Biochemist: The target is [ribosomal protein bS18]-alanine N-acetyltransferase from Burkholderiales, with this sequence: MSLPATPQLRWSALRVDDLDALLAVENQCYSHPWTRGNFIDSMAMGYAMQLLWVDEALIGYFVAMQGVDELHLLNITVNPQHQRQGWAKVLLEQLRSWAVSVRAQAIWLEVRISNLRAQQIYLQFGFESVGLRKRYYPVSHVEREDAMVMRYLLPTTP

The starting design is a 64-residue minibinder: MKDIKEVYDFYIKNGKAPKNQEEFFKLQKELDKAFEEGKISIQTVIIALHEFVVMLIKNGLWEI

A model of the two together, with the target as the first chain:
């Protein structure tokens, strides 16, 4: 006789005890990952941070800074072991719900011009391109990349 | 001066916030130098510059 296994989806804030699991994912995803100190600073600043867990596995997370009338998405990450399963959209939906709850009018982000997959995900979700940030250094050059500035407008509440 | 908010507030408070793209580029060089000198973290630079570019776009002061 076998017991049914039901996956449990849960959201949590970032706690210090979660940092090792979070950093294990972060370090796999980026050439310039956020450090432990960066996440600790974000906790101290009170940034909007949520972790998505399924069956005790960390699926992904986001970090957003709340301004007066908006959110700035600073980091959104899906565990490489769980990518291509729609989890980015789930994280964006949760971020949108957070934005609605704080009455934000927009969500802002930057994405590398070369990251075509992320750009497509954001466009399909409803973000629009609103600017380009150039990284130009005429005297000396370290390999740099432009970023697309994107914005998601939230519905106005009548 | 080591966290994102302190850096941002310092530039606003001292009238150093960029008023256009040209001033933004100059500010970017200043923050890069502060990072190279170990005075601020790279993430502080990235987030501060994001805040300033968004501010300029919102005010119609960013040329594509």
């Amino acid at each position: 006789m076998s017991l049914p296994a039901t996956p449990q989806l849960r959201w949590s804030a970032l706690r210090v005890d979660d940092l090792d699991a979070l950093l294990a994912v972060e370090n796999q995803c980026y050439s310039h990952p956020w450090t432990r100190g960066n996440f600790i600073d974000s906790m101290a600043m009170g940034y909007a941070m949520q972790l998505l867990w399924v069956d005790e596995a960390l699926i992904g997370y986001f970090v957003a800074m709340q301004g007066v009338d908006e959110l700035h998405l600073l980091n959104i990450t899906v565990n490489p072991q769980h990518q291509r399963q729609g989890w980015a959209k789930v994280l964006l939906e949760q971020l949108r719900s957070w934005a609605v709850s704080v009455r934000a009018q927009a969500i802002w982000l930057e994405v590398r011009i070369s990251n075509l997959r992320a750009q497509q995900i954001y466009l399909q979700f409803g973000f629009e391109s609103v600017g380009l940030r150039k990284r130009y250094y005429p005297v000396s050059h370290v390999e740099r990349e432009d970023a697309m500035v994107m914005r998601y407008l939230l519905p106005t509440t009548p | 001066m080591k966290d994102i908010k302190e850096v941002y507030d310092f530039y606003i408070k001292n009238g150093k916030a960029p008023k256009n793209q040209e001033e933004f580029f100059k500010l970017q060089k200043e923050l890069d130098k502060a990072f190279e000198e170990g005075k601020i973290s790279i993430q502080t630079v990235i987030i501060a510059l994001h805040e300033f570019v968004v501010m300029l776009i919102k005010n119609g002061l960013w040329e594509i």

How does it sit on the target?

Structural biologist: Every structure here, like every gain, loss or tie, is estimated by computation rather than measured. The binder's third helix lies across the target's strands. Its Ile47 rests on target Leu74, His50 hydrogen-bonds to target His72, Val54 and Ile57 lean on target Trp108, and Lys58 forms a salt bridge with target Glu70. The first helix reaches target Met45 and Tyr47, while the second meets target Arg133 and Tyr136.

Biochemist: Each round is compared with the parent sequence, meaning the best design so far. What does Q28E do?

Structural biologist: It scores about level with the start, which remains the parent sequence. Binder Gln28, in the second helix, hydrogen-bonds to target Arg133, whereas glutamate only grazes that arginine and target Tyr136. An acid near an arginine might promise a salt bridge, but none appears in the model.

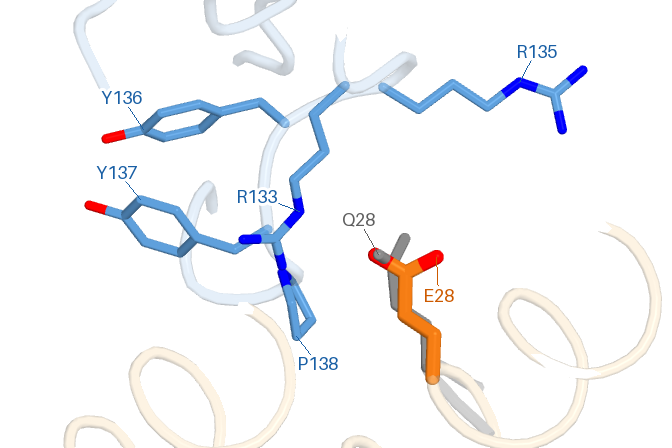
Q28E is shown with the old side chain in gray, the new one in orange, and target residues including Arg133 and Tyr136 in blue. Here and below, any dashes link polar atoms that lie close in one sampled model; the text counts only contacts that most of the models share.

Biochemist: What about D32F, further along that helix?

Structural biologist: The calculation disfavors it. Binder Asp32 has no lasting contact with the target, yet with phenylalanine the binder cannot be placed reliably. No lost contact explains this, though a large greasy ring may be a poor replacement for a charge that faces water.

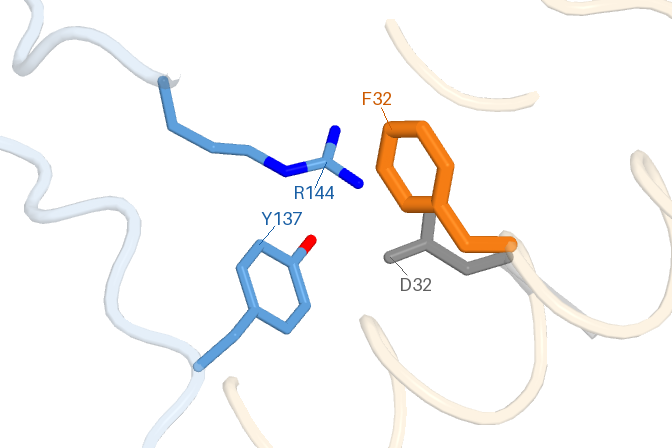
D32F is overlaid on the earlier design's pose, near target Tyr137 and Arg144.

Biochemist: And I42E, in the third helix?

Structural biologist: That scores above the parent sequence and is carried forward. Binder Ile42 has no consistent partner, while glutamate brushes target His32 and Pro138. Elsewhere, binder Asp3 comes to rest on target Met45. The new local contacts are light, so the benefit may come from making an exposed position polar.

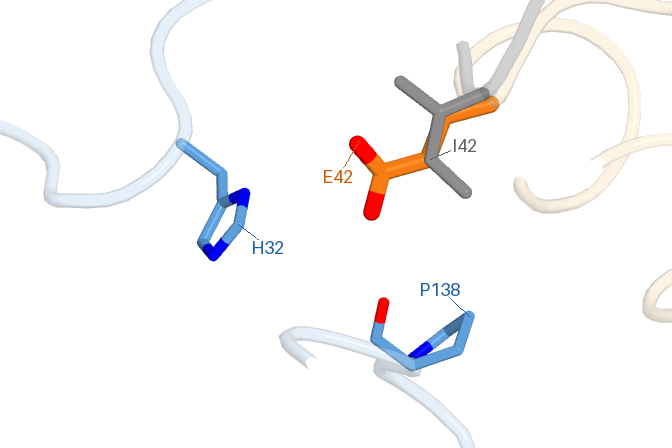
I42E appears beside target His32 and Pro138.

Biochemist: How does K58R fare?

Structural biologist: It scores below the parent sequence. Binder Lys58 pairs with target Glu70 and lies against target Trp108, and with arginine the pose becomes uncertain. The charge is the same, so I infer that shape matters: the broad guanidinium group may not fit where a slender lysine serves both partners.

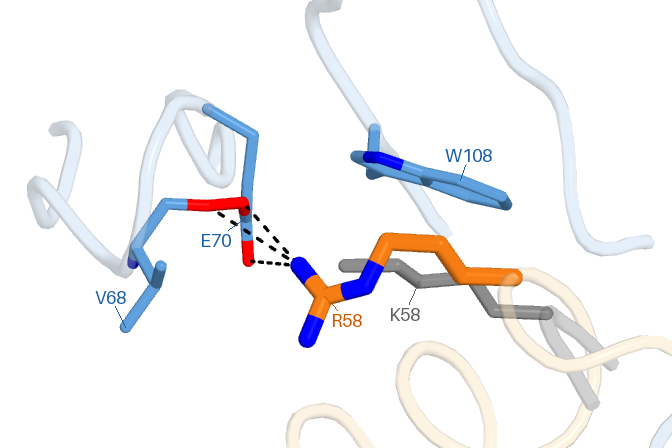
K58R is drawn with target Val68, Glu70 and Trp108.

Biochemist: What happens with I47S?

Structural biologist: It is strongly disfavored. In the parent sequence, binder Ile47 covers Met65 and Leu74, two hydrophobic residues on the target's strands. The serine variant has no dependable pose, probably because a small polar side chain leaves that patch uncovered.

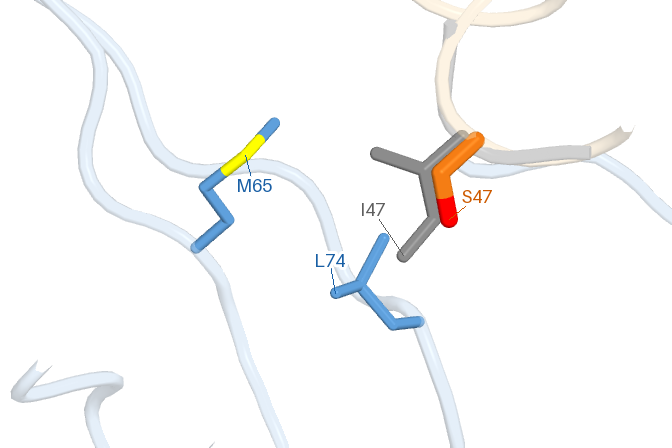
I47S is laid onto the earlier design's pose beside target Met65 and Leu74.

Biochemist: Over in the first helix, what does I4P do?

Structural biologist: It scores far above the parent sequence and is kept alongside I42E. Binder Ile4 by now only skims target Tyr47, whereas proline nestles against target Met45. Binder Phe25 picks up target Tyr136, although binder Phe24 and Val53 lose their packing on target Arg133 and Val149, respectively. Proline is often comfortable at the beginning of a helix, and it may steady this end while offering methionine a compact nonpolar ring.

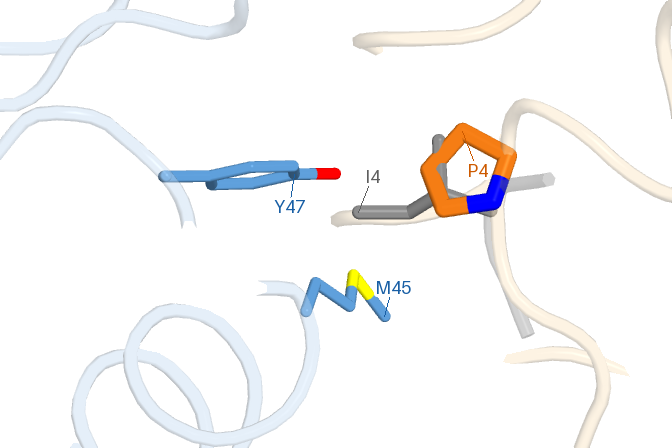
I4P is shown with target Met45 and Tyr47.

Biochemist: And H50Y, in the middle of the third helix?

Structural biologist: This one falls far below the parent sequence. Binder His50 hydrogen-bonds to target His72 and Glu110. Tyrosine adds packing on target Leu74 and Trp108, but trades those bonds for ones to the backbone of target Trp108 and Leu109. Contacts along the binder's second helix shift too. The histidine's particular polar pairing seems to be worth more than the extra surface.

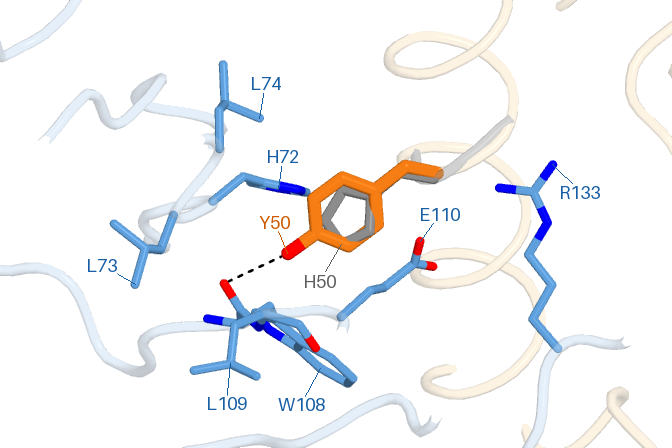
H50Y sits among target residues including His72, Trp108, Leu109 and Glu110.

Biochemist: What comes of E42L?

Structural biologist: The calculation disfavors it heavily. Binder Glu42 has no stable target contact in this parent sequence, and leucine merely grazes target Tyr137 and Pro138. Among other shifts, binder Gln43 gains a hydrogen bond to target Asn38, so the contacts hardly explain the drop. Both isoleucine and leucine do worse than glutamate here, suggesting a preference for polarity or negative charge.

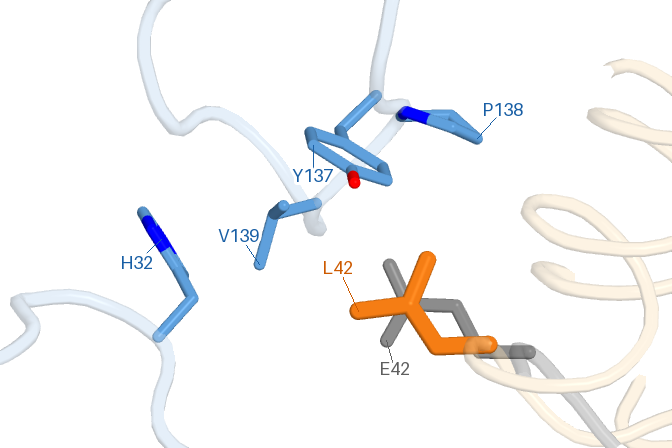
E42L is pictured with target His32, Tyr137, Pro138 and Val139.

Biochemist: How does the round with Q28Y go?

Structural biologist: It scores far below the parent sequence. Binder Gln28 now hydrogen-bonds to target Arg144, and the tyrosine variant cannot be positioned with confidence. Since the similarly sized glutamate is tolerated in the starting design, the ring's bulk is a plausible cause.

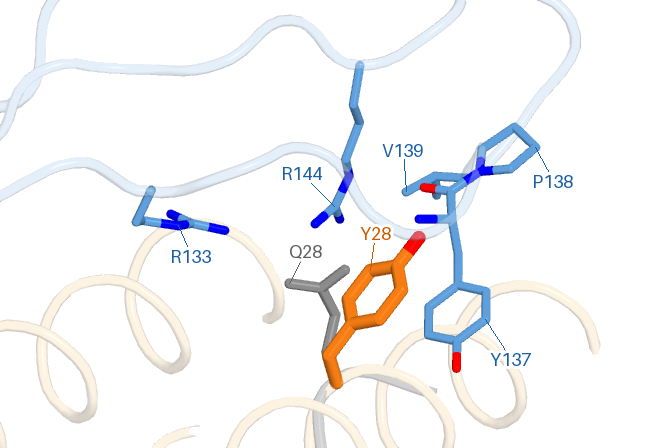
Q28Y is superimposed on the earlier design's pose, with target residues including Arg133, Tyr137 and Arg144.

Biochemist: What about V54L?

Structural biologist: It is disfavored by a wide margin. Binder Val54 fits against target His72 and Trp108, while leucine leaves the binder's placement in doubt. Both are hydrophobic, so the likely problem is a longer side chain where the helix lies close to the strands.

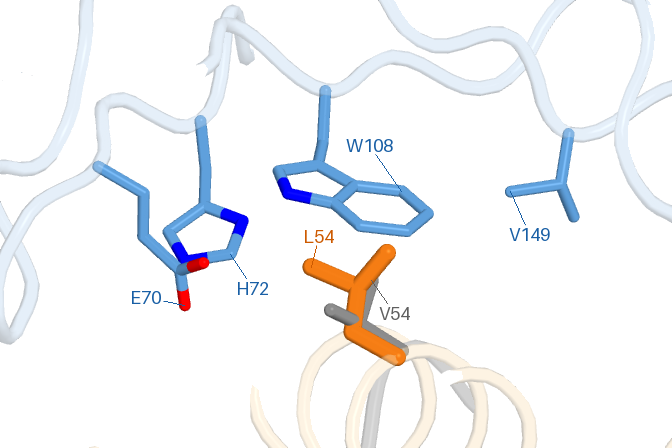
V54L is set onto the earlier design's pose near target Glu70, His72, Trp108 and Val149.

Biochemist: And E36F, in the second helix?

Structural biologist: That comes in below the parent sequence. Binder Glu36 lightly touches target Val139. Phenylalanine finds no lasting partner, and binder Phe25 comes away from target Tyr136. The change apparently exposes a hydrophobic ring with nothing to bury it against.

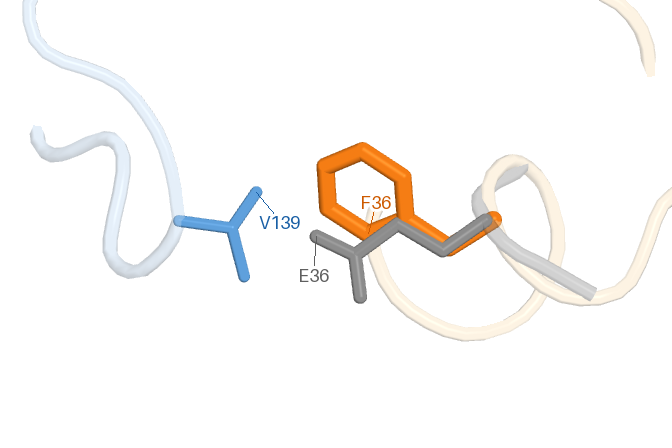
E36F is shown near target Val139.

Biochemist: What does P4K do?

Structural biologist: It lands far below the parent sequence. Binder Pro4 sits against target Met45, and with lysine no trustworthy pose emerges. Proline outranks both a hydrophobic residue and a charged one here, which points to its compact shape or its restraint on the backbone.

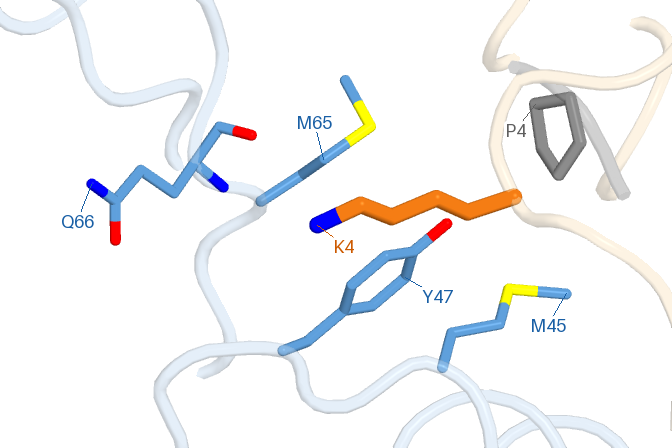
P4K is overlaid on the earlier design's pose with target Met45, Tyr47, Met65 and Gln66.

Biochemist: Back in the third helix, how does E51L fare?

Structural biologist: The calculation favors it, and it joins I4P/I42E in the parent sequence. Binder Glu51 lies on target Met65; leucine keeps that contact and adds target His72. Binder Lys5 also reaches target Met65, while binder Ile47 leaves it and binder Phe25 loses target Tyr136. A nonpolar side chain probably suits the methionine better than a carboxylate, which is costly to shield from water.

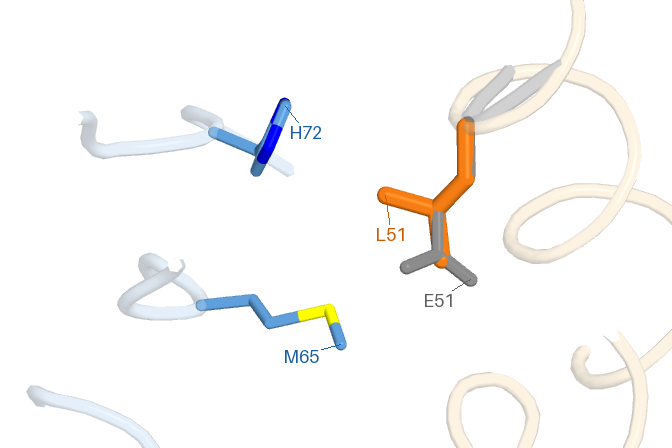
E51L is drawn beside target Met65 and His72.

Biochemist: What about F24L?

Structural biologist: The result is essentially a tie, so the parent sequence stays. Binder Phe24, in the second helix, only brushes target Arg133 at this stage. Leucine makes no regular contact, while binder Val53 regains target Val149. The ring seems to contribute little to the interface.

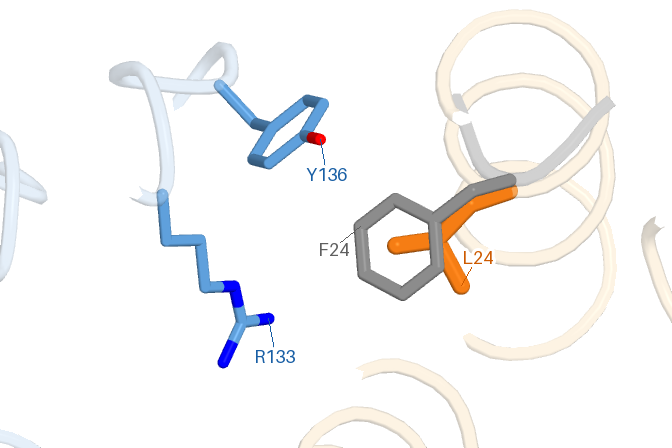
F24L appears with target Arg133 and Tyr136.

Biochemist: And D3F, in the loop before the first helix?

Structural biologist: It scores far below the parent sequence. Binder Asp3 rests on target Met45, which phenylalanine scarcely reaches. Binder Lys2 gains a hydrogen bond to that methionine's backbone, but binder Pro4, Lys5 and Ile57 lose their packing on target Met45, Met65 and Val130, respectively. The ring may unseat this whole end of the binder.

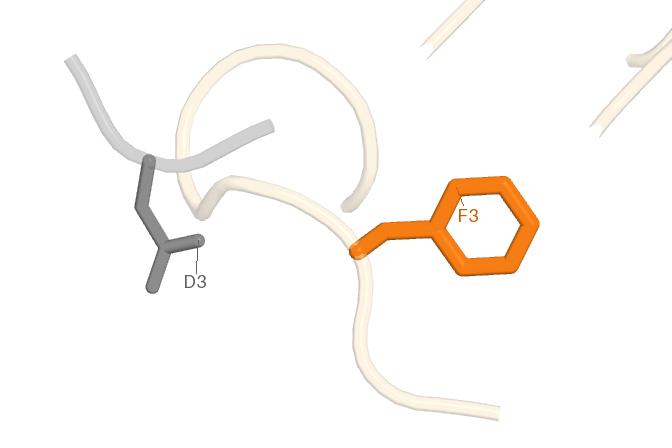
D3F is shown with the old binder laid onto the new pose and no target residue close enough to draw.

Biochemist: What happens with H50F?

Structural biologist: It is disfavored. Phenylalanine keeps the packing of binder His50 and adds target Leu74, but cannot make the hydrogen bonds to target His72 and Glu110. Tyrosine loses the same bonds, which strengthens the inference that this site prefers a small polar ring.

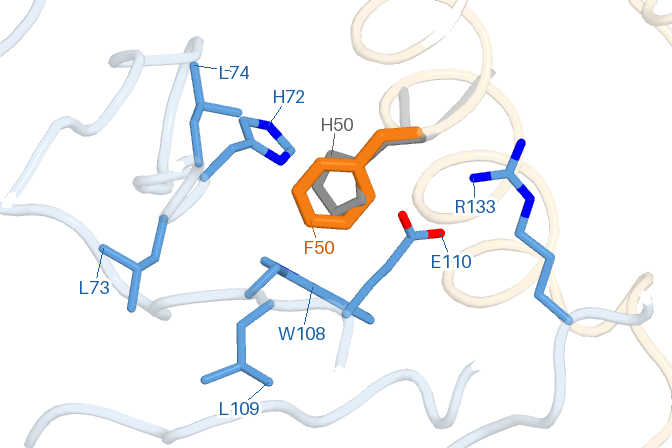
H50F is pictured among target residues including His72, Leu74, Trp108 and Glu110.

Biochemist: And F25E?

Structural biologist: It scores about the same as the parent sequence and is not kept. Binder Phe25, in the second helix, leans on target Lys134. Glutamate makes no persistent contact despite its complementary charge. Binder Ile46 settles on target Tyr136, which may offset the loss.

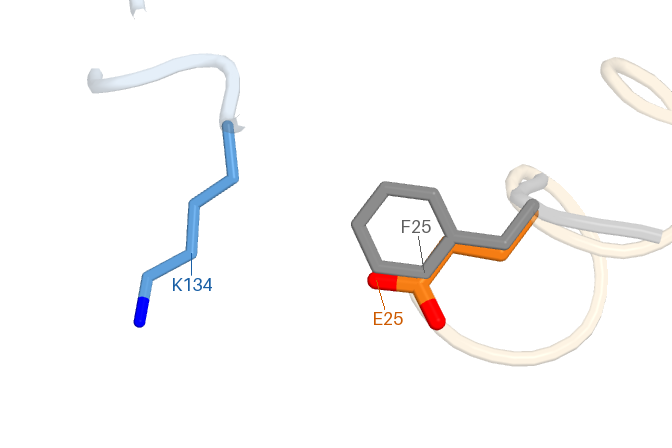
F25E is shown next to target Lys134.

Biochemist: Which design ranks best overall?

Structural biologist: The I4P/I42E/E51L variant, which scores far above the start and has a confidently predicted interface. Its sequence is: MKDPKEVYDFYIKNGKAPKNQEEFFKLQKELDKAFEEGKISEQTVIIALHLFVVMLIKNGLWEI

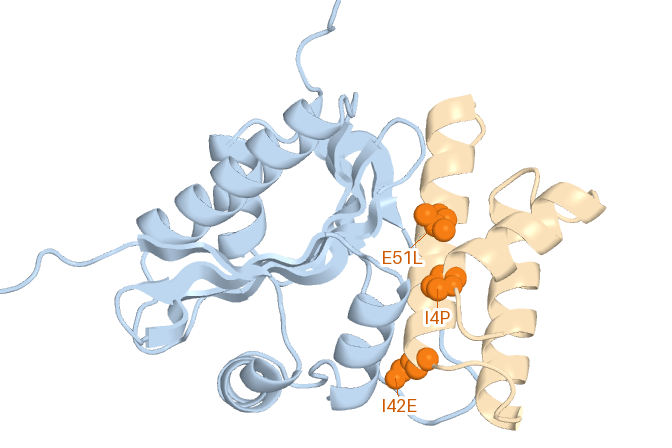
The whole final complex is shown with the target in pale blue, the binder in pale orange, and the side chains changed by I4P/I42E/E51L as orange spheres.

Biochemist: So what does this target want from a binder?

Structural biologist: The predictions favor a helix with a closely fitted hydrophobic face. Binder Ile47, Leu51, Val54 and Ile57 cover target Leu74, Met65, His72 and Trp108. Within that face, binder His50 bonds to target His72 and Glu110, and binder Lys58 pairs with target Glu70. At either end, binder Gln43 meets target Trp34 and Asn38, and binder Trp62 meets target Leu132 and Arg133, though no change tests those two positions or Ile57.

The predictions also favor binder Asp3 and Pro4 against target Met45, and glutamate at binder position 42, while positions 24 and 25 tolerate the replacements tried. They disfavor serine at binder position 47, larger rings at 50, leucine at 54 and arginine at 58. They also argue against adding aromatic bulk at peripheral positions 3, 28, 32 and 36. Extra hydrophobicity appears to pay only where the target offers a matching surface and there is room for it.